# Side-chain swaps in a minibinder against a 4-phosphopantetheinyl transferase

The target is a 4-phosphopantetheinyl transferase from Tetrasphaera.

Target sequence: MRIVVLGATPQGSGVALVRDALASPVARVTRLCPRCGSSRHGPVIATGVTPRHWVSVSHSPQATVVVLDTAGPVGVDIEPLDRADAAVLGQWTATEAALKATGRGLADDPDSVRLLEGDWAGDCLLEVPGPATPYRVRVTRVDVAGHAARVAQLIPALGAGRHTPRSG

Starting minibinder sequence: NSEQKLQFLVLAYVGASEEKKERPRKAIKNKLKKMFEKGEKESIRKVYKSASEEGKEILEEVLSEADIFL

Predicted structure:
């Protein structure tokens, strides 16, 4: 997992920031709405690069965080600590990051996210409802000055990943 | 419990950046609908009573949108 912390960036700069972080001229970086297929909105995705990268971006007026990983889906969320305390925004950003990592977005109720291990103030293991079985998501606190910031990594379920068939 | 979870969502709404308030707002609406269906009006009233001015305003707005009357 690679975490890039930046200052303020222009609105809509997520595609360019991910492309710069990948530093690959062959990488195709775009938005893709999972709901309608549009490239004009939705999460940033990266294709055409080997190994495969999963990406997530979160912005505030003063900071931007880009996360890239080759092990599996990731999510990131940040909020400035100027309107609520760190306990509230820590739990909220952890919840949002986890929902982004599962690809469920607004499909699941944030109220349905359950703490399995650790605590909301720090590193934790979360459970997010899934279509067949629950997702398990590892959440890590990230130090971003004046922000609550969390990164989430989806943990593959036992036998859930794509496996090369043994018969062959 | 439901009361603590609603309180958390209201605080998250108040704390969220203006451009990011849509998600906690929708979460409040969904939670209020579930609590009302379970007959938990008293818990909703308690959260409203303890909420900040902005928290009271969003609860009033969302309750009205959902046609929920306490």
């Amino acid at each position: 997992m690679r975490i890039v912390v930046l200052g303020a960036t222009p609105q809509g700069s997520g595609v360019a920031l991910v492309r710069d972080a990948l530093a690959s001229p062959v990488a195709r970086v775009t938005r893709l709405c999972p709901r309608c297929g549009s490239s004009r909105h939705g999460p940033v995705i990266a294709t055409g690069v080997t190994p495969r990268h999963w990406v997530s971006v979160s912005h505030s007026p003063q900071a931007t965080v880009v996360v890239l990983d080759t092990a599996g889906p990731v999510g990131v969320d940040i909020e400035p600590l100027d309107r609520a305390d760190a306990a509230v925004l820590g739990q909220w950003t952890a919840t949002e990051a986890a929902l982004k990592a599962t690809g469920r977005g607004l499909a699941d109720d944030p109220d349905s996210v359950r703490l399995l291990e650790g605590d909301w103030a720090g590193d934790c293991l979360l459970e997010v409802p899934g279509p067949a079985t629950p997702y398990r998501v590892r959440v890590t606190r990230v130090d971003v000055a004046g922000h609550a910031a969390r990164v989430a990594q989806l943990i593959p379920a036992l036998g859930a990943g794509r496996h090369t068939p043994r018969s062959g | 419990n439901s009361e603590q979870k609603l309180q958390f969502l209201v605080l998250a709404y108040v704390g969220a950046s203006e451009e990011k308030k849509e998600r906690p707002r929708k979460a409040i609406k969904n939670k209020l609908k579930k609590m009302f269906e379970k007959g938990e009006k008293e818990s909703i009233r308690k959260v409203y009573k303890s909420a900040s001015e902005e928290g009271k305003e969003i609860l009033e707005e969302v309750l009205s949108e959902a046609d929920i009357f306490l």

Every structure here is computed, and every statement about binding rests on a prediction of the interface, with nothing measured.

## Trial 1: E18D

The swap E18D, in a binder loop, is predicted to be harmless but brings no gain. E18 only grazes the target's R83, whereas aspartate, one carbon shorter, forms a salt bridge with it. The added charge pair seems to count for little, and the starting design remains the running best.

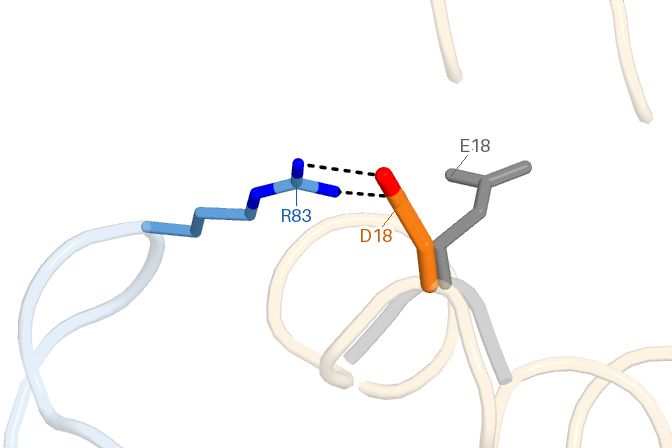
E18D beside target R83, with the old side chain in gray, the new one in orange and target residues in blue. Each close-up shows one of several predicted models, with close polar atoms joined by dashes; the discussion ignores those that don't recur across predictions.

## Trial 2: K5R

With K5R in its first helix, the binder is predicted to bind more tightly. K5 simply rests against the target's D111. Arginine keeps that contact, adds a salt bridge to D111 and hydrogen-bonds to the backbone of D111 and V113. It also leans on the target's R114, although both are positive.

Arginine's broad guanidinium group can serve several partners at once, and this fuller engagement probably explains the gain. Elsewhere, binder A16 gains a backbone hydrogen bond to target R83, while binder F8 loses contact with target V88. K5R is carried forward in the new running best.

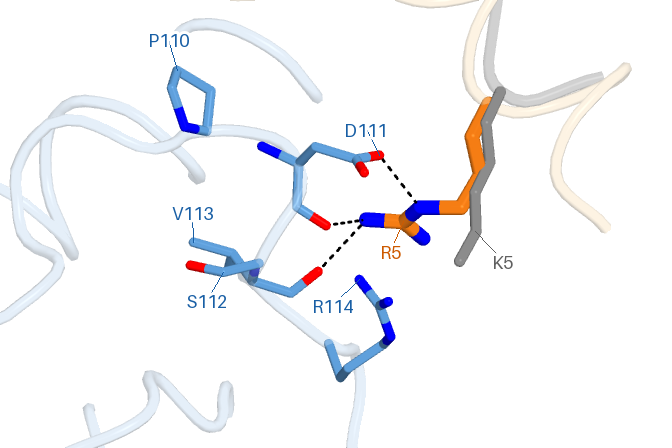
K5R with the target segment from P110 to R114.

## Trial 3: R23K

R23K, in the binder's second helix, makes a far poorer predicted binder. R23 both lies against the target's E96 and forms a salt bridge with it. Lysine preserves the bridge but loses the close fit, and binder R5 no longer rests on target R114. Positive charge alone appears insufficient here, so the flat shape of arginine's tip may matter too. R23 stays.

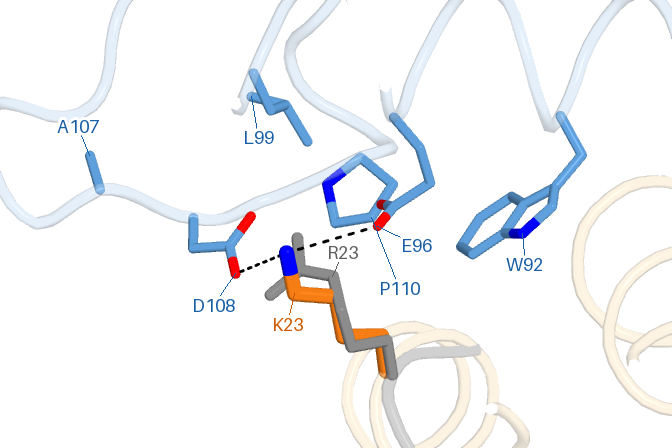
R23K among target residues including W92, E96, L99 and P110.

## Trial 4: F8N

By the model, the binder is much less likely to bind after F8N in its first helix. The phenylalanine ring sits against the target's Q91 and W92, while the small, polar asparagine only brushes V88 and Q91. Binder R5 also loses its contacts with target V113 and R114.

Binder K20 gains salt bridges to target D77 and E79, and binder R23 a hydrogen bond to the backbone of target G105. These polar additions apparently cannot replace a ring covering the tryptophan, and F8 is retained.

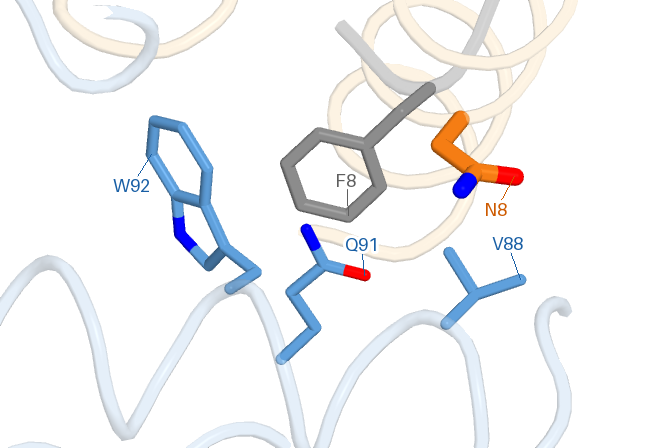
F8N facing target V88, Q91 and W92.

## Trial 5: R23W

The second-helix swap R23W is predicted to be very harmful. Tryptophan spreads across the target's W92, E96, L99, G105, L106 and P110, but it cannot make arginine's salt bridge to E96. Elsewhere, binder K20 gains a bridge to target E79, and binder R5 comes away from target R114.

Lysine offers charge without the fit, and tryptophan offers bulk without the charge. Together they suggest that this site needs both, so the running best keeps R23.

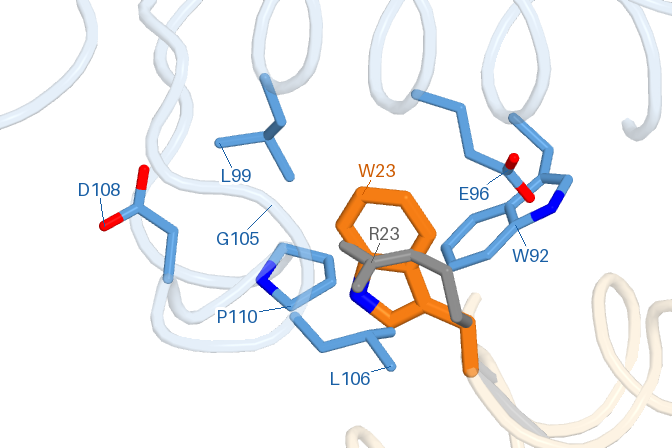
R23W surrounded by target residues including W92, E96, L99, L106 and P110.

## Trial 6: A12L

A12L, in the binder's first helix, yields a design that is far less likely to bind, by the model. Alanine's methyl group lies directly against the target's W92. With leucine, the binder cannot be placed reliably, so there are no new contacts to interpret. A plausible explanation is that the helix approaches W92 too closely to admit a larger side chain. A12 stays.

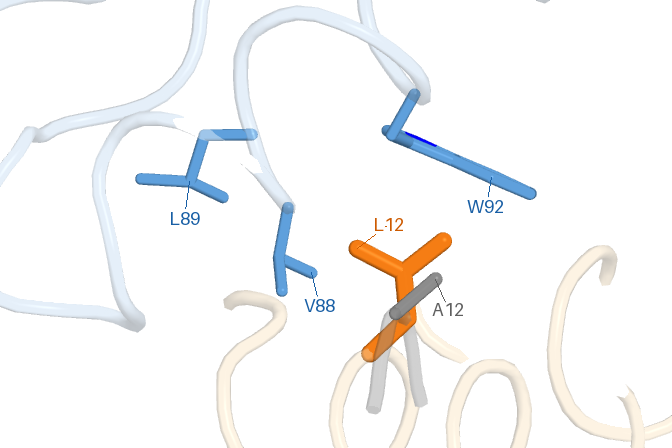
A12L near target V88, L89 and W92.

## Trial 7: L9I

The binder is predicted to bind much more weakly with L9I in its first helix. L9 makes only glancing contact with the target's W92 and D111, and isoleucine keeps just the touch on D111. Binder R5 loses its hold on target V113 and R114, although binder F8, K20 and R23 each gain a contact.

These shifts do not readily explain so large a drop. Isoleucine branches nearer the backbone than leucine and may disturb how the helix sits. The swap is discarded.

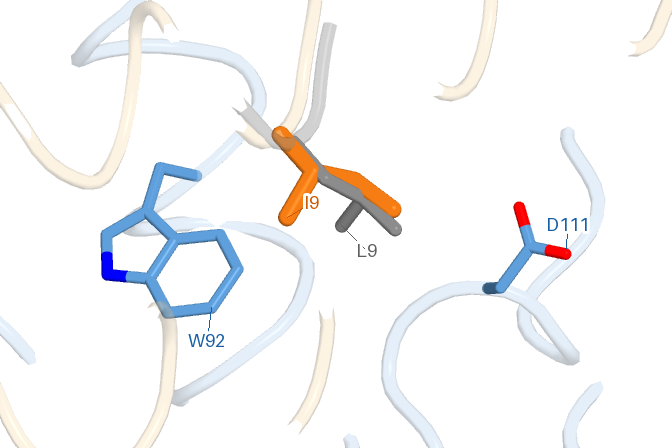
L9I with target W92 and D111.

## Trial 8: E54K

Reversing a charge in the binder's fourth helix with E54K leaves the design about as likely to bind, by the model. E54 forms a salt bridge with the target's R83, whereas lysine makes no lasting contact. Binder F8 regains target V88, and binder R5 loses its close fit against target R114. The bridge to R83 appears dispensable, but with no gain the running best is unchanged.

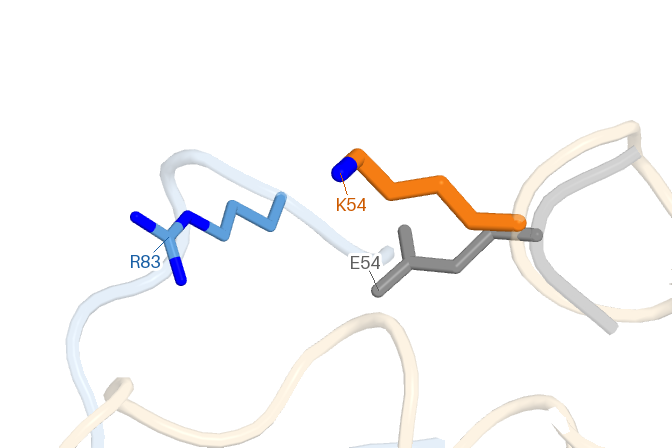
E54K in relation to target R83.

## Trial 9: S17E

S17E, in the loop between the binder's first two helices, gives a much poorer predicted binder. S17 hydrogen-bonds to the target's E79 through both its backbone and its hydroxyl group. The glutamate variant has no dependable modelled position on the target. The swap probably replaces a hydrogen-bond donor with a negative charge right beside another carboxylate, turning attraction into repulsion. S17 is kept.

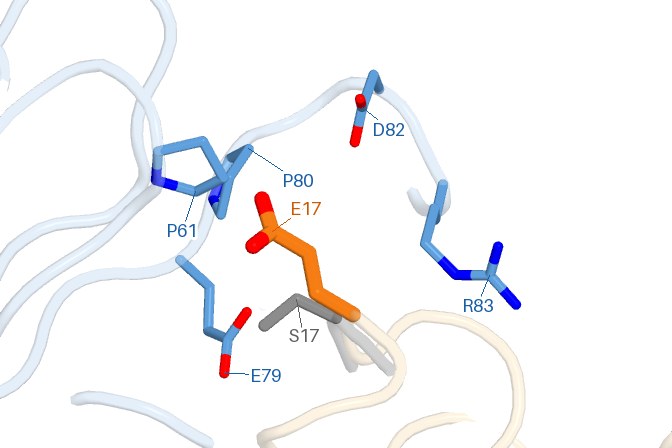
S17E laid onto the earlier design's pose, near target residues including E79, P80 and R83.

## Trial 10: R5Q

Predicted binding becomes much weaker with R5Q in the first helix. Glutamine still rests on the target's D111, but the salt bridge, the hydrogen bonds to the backbone of D111 and V113, and the contact with R114 all disappear. A new hydrogen bond from binder N30 to target D109 does not compensate. Glutamine seems to engage too little of this target segment, and R5 remains.

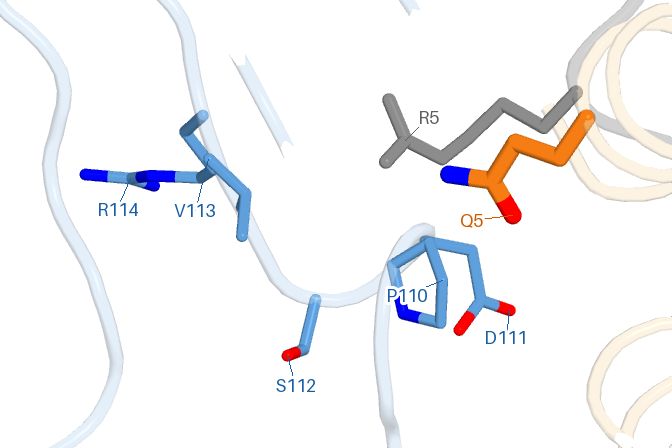
R5Q alongside target P110 through R114.

## Trial 11: A16V

The loop swap A16V produces a better predicted binder. A16 contributes a backbone hydrogen bond to the target's R83. Valine gives this up and instead nestles against the target's E79 and W92, while binder K20 gains a salt bridge to E79.

The two extra methyl groups probably fill spare room beside the tryptophan. That is a likelier cause than the K20 bridge, which also appears in several much poorer predicted binders. A16V joins K5R in the running best.

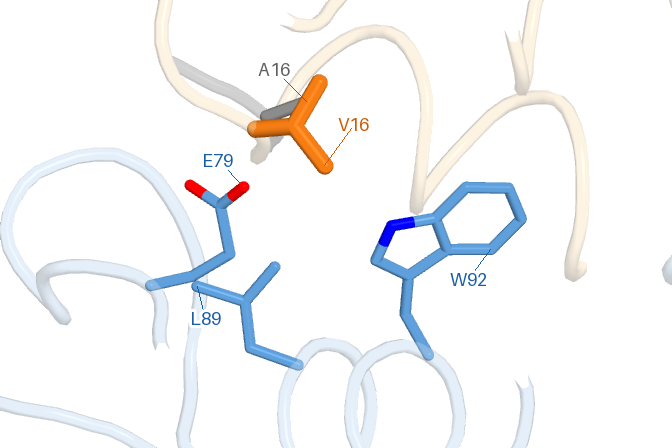
A16V with target E79, L89 and W92.

## Trial 12: P24E

P24E, in the binder's second helix, is predicted to be severely harmful. The proline ring lies against the target's W92, and with glutamate the model finds no convincing arrangement of the complex. The swap replaces a compact nonpolar contact with a flexible acid near the target's E96, and it also removes proline's restraint on the backbone. Either effect could be responsible. P24 stays.

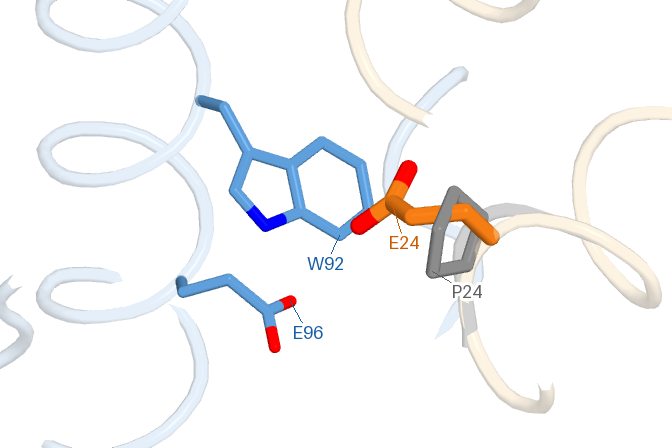
P24E laid onto the earlier design's pose, beside target W92 and E96.

## Trial 13: L9Q

With L9Q in the first helix, the design is far less likely to bind, by the model. Leucine's light touches on the target's W92 and D111 become equally light ones on D109 and D111, and binder K31 no longer lies against D111.

Again the contacts explain little. Since both a nonpolar isomer and a polar replacement fare badly, leucine's particular shape may support the binder's fold or position its neighbors. The running best keeps L9.

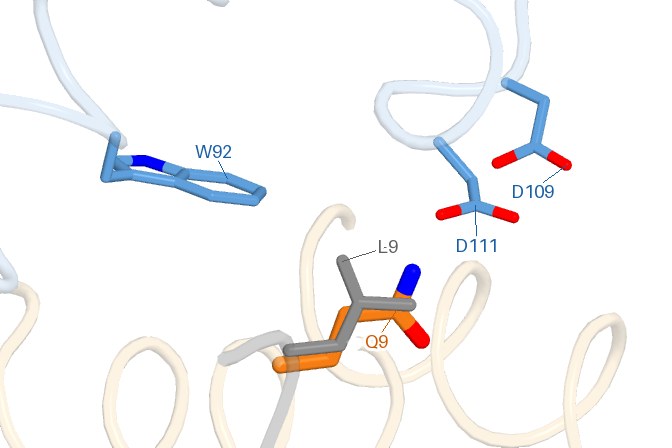
L9Q near target W92, D109 and D111.

## Trial 14: R5F

R5F, in the first helix, is predicted to be harmless, though no improvement. Phenylalanine gives up the salt bridge to the target's D111 and the hydrogen bonds to the backbone of D111 and V113. In exchange, it lays its ring against P110 and D111 and removes a positive charge from beside R114.

Charge is therefore not essential to the prediction here. Arginine and phenylalanine both end in a broad, flat group that lysine and glutamine cannot match, which may be what this surface rewards. R5 is retained.

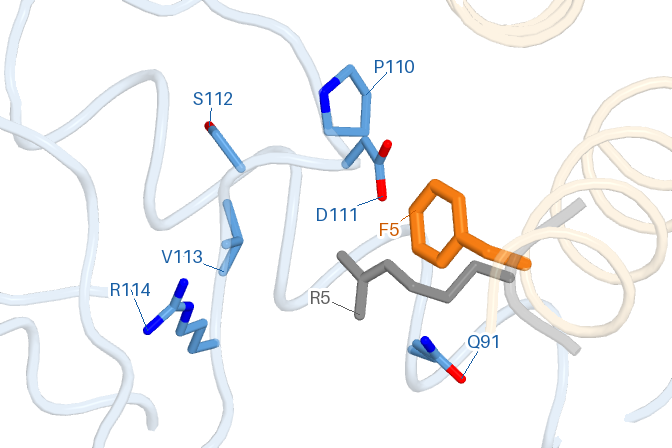
R5F with target residues including P110, D111, V113 and R114.

## Trial 15: V62A

Predicted binding hardly changes with V62A in the binder's fourth helix. Neither valine nor alanine makes a persistent contact with the target, so trimming the side chain removes nothing from the interface. The swap is not carried forward.

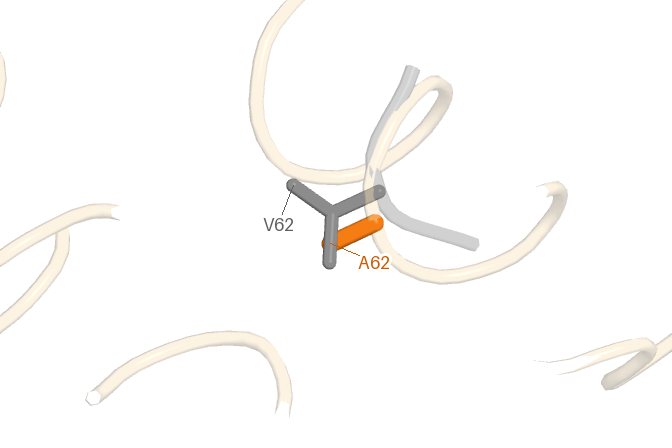
V62A, with no target residue close enough to be drawn.

## Trial 16: E18S

The loop swap E18S makes neither a better nor a poorer predicted binder. In the running best, E18 now forms a salt bridge with the target's R83, and serine drops that contact without making another. As with aspartate, gaining or losing this bridge seems to matter little, perhaps because water competes well for charges at the rim of an interface. E18 stays.

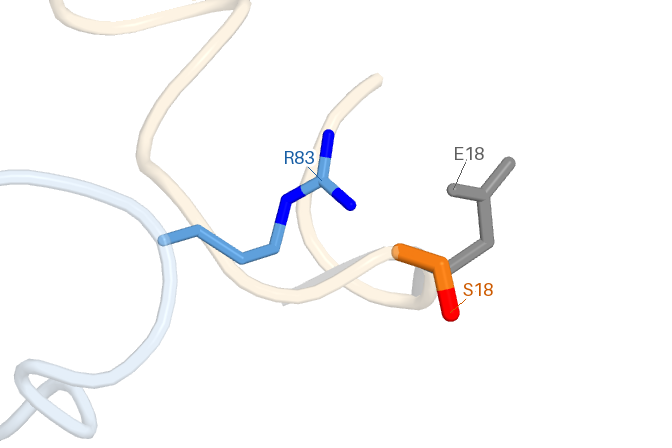
E18S beside target R83.

## Trial 17: E54L

After E54L in the fourth helix, the design is predicted to bind about as tightly as before. The salt bridge to the target's R83 is lost, and leucine finds no regular partner on the target. Negative, positive and nonpolar side chains all fare alike here, which suggests that the position contributes little. The running best stands.

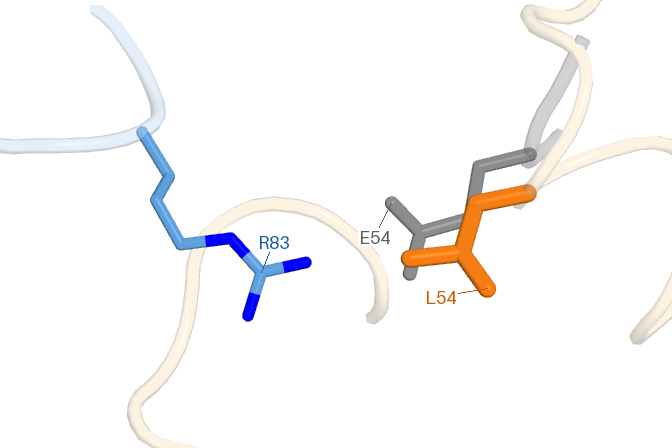
E54L in relation to target R83.

## Trial 18: S17N

The model rates the loop swap S17N as harmless, with no clear benefit. Like serine, asparagine hydrogen-bonds to the target's E79 through both backbone and side chain. Binder K20 also gains a hydrogen bond to target S58. Set beside the glutamate result, this suggests that E79 accepts a small neutral donor but not another acid. S17 remains in the running best.

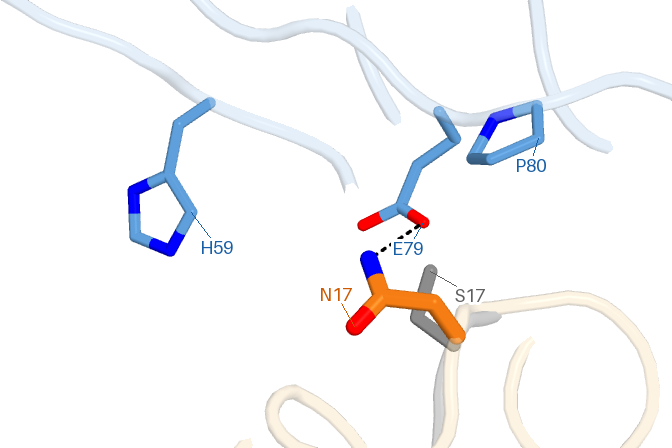
S17N with target H59, E79 and P80.

## Trial 19: Q7A

Q7A, in the binder's first helix, leaves predicted binding essentially unchanged. Neither side chain stays in contact with the target, although the adjacent F8 does. Successive helix residues point about 100 degrees apart, so a tolerant position can sit next to a sensitive one. The swap is not adopted.

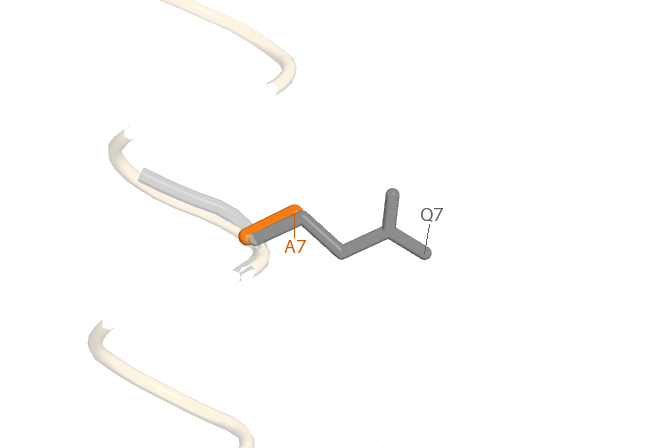
Q7A, with no target residue near enough to be shown.

## The best design and what the target favors

The best design overall carries K5R and A16V. It is a far better predicted binder than the starting design, and its interface is modelled with confidence.

Final sequence: NSEQRLQFLVLAYVGVSEEKKERPRKAIKNKLKKMFEKGEKESIRKVYKSASEEGKEILEEVLSEADIFL

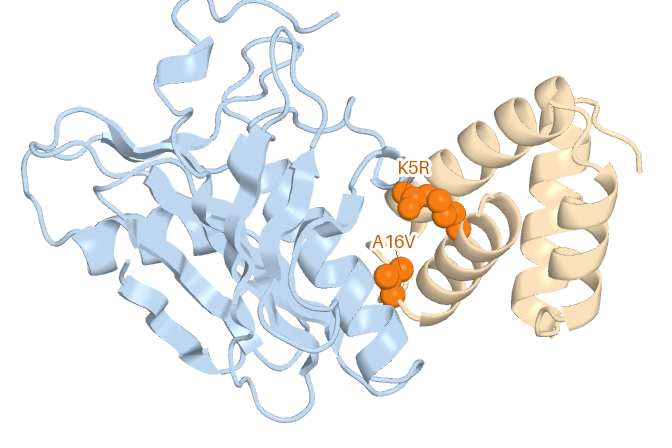
The whole final complex, with the target in pale blue, the binder in pale orange and the side chains that differ from the start as orange spheres.

The predictions favor a closely fitted nonpolar surface around the target's W92: an aromatic ring at binder position 8, a small alanine at 12, valine at 16 and proline at 24. Leucine is preferred at 9, although its contacts do not show why.

Around this center, they favor arginine at binder position 23 against target E96, and a small neutral hydrogen-bond donor, serine or asparagine, at 17 against target E79. Position 5 does best with a large, flat-ended side chain, arginine or phenylalanine, against target D111 and its neighbors. Binder K20, K31 and K34 also pair with target E79, D111 and D109 respectively, but their importance is untested. Positions 7 and 62 tolerate alanine, and the salt bridges from 18 and 54 to target R83 each appear optional.

The swaps to avoid, by the model, are those that crowd W92 from position 12, put small polar or acidic side chains in place of F8 or P24, set an acid at 17, or shorten R5 to glutamine. Even conservative-looking swaps such as L9I and R23K are predicted to be very harmful, so this target appears to ask for the right shape as well as the right chemistry.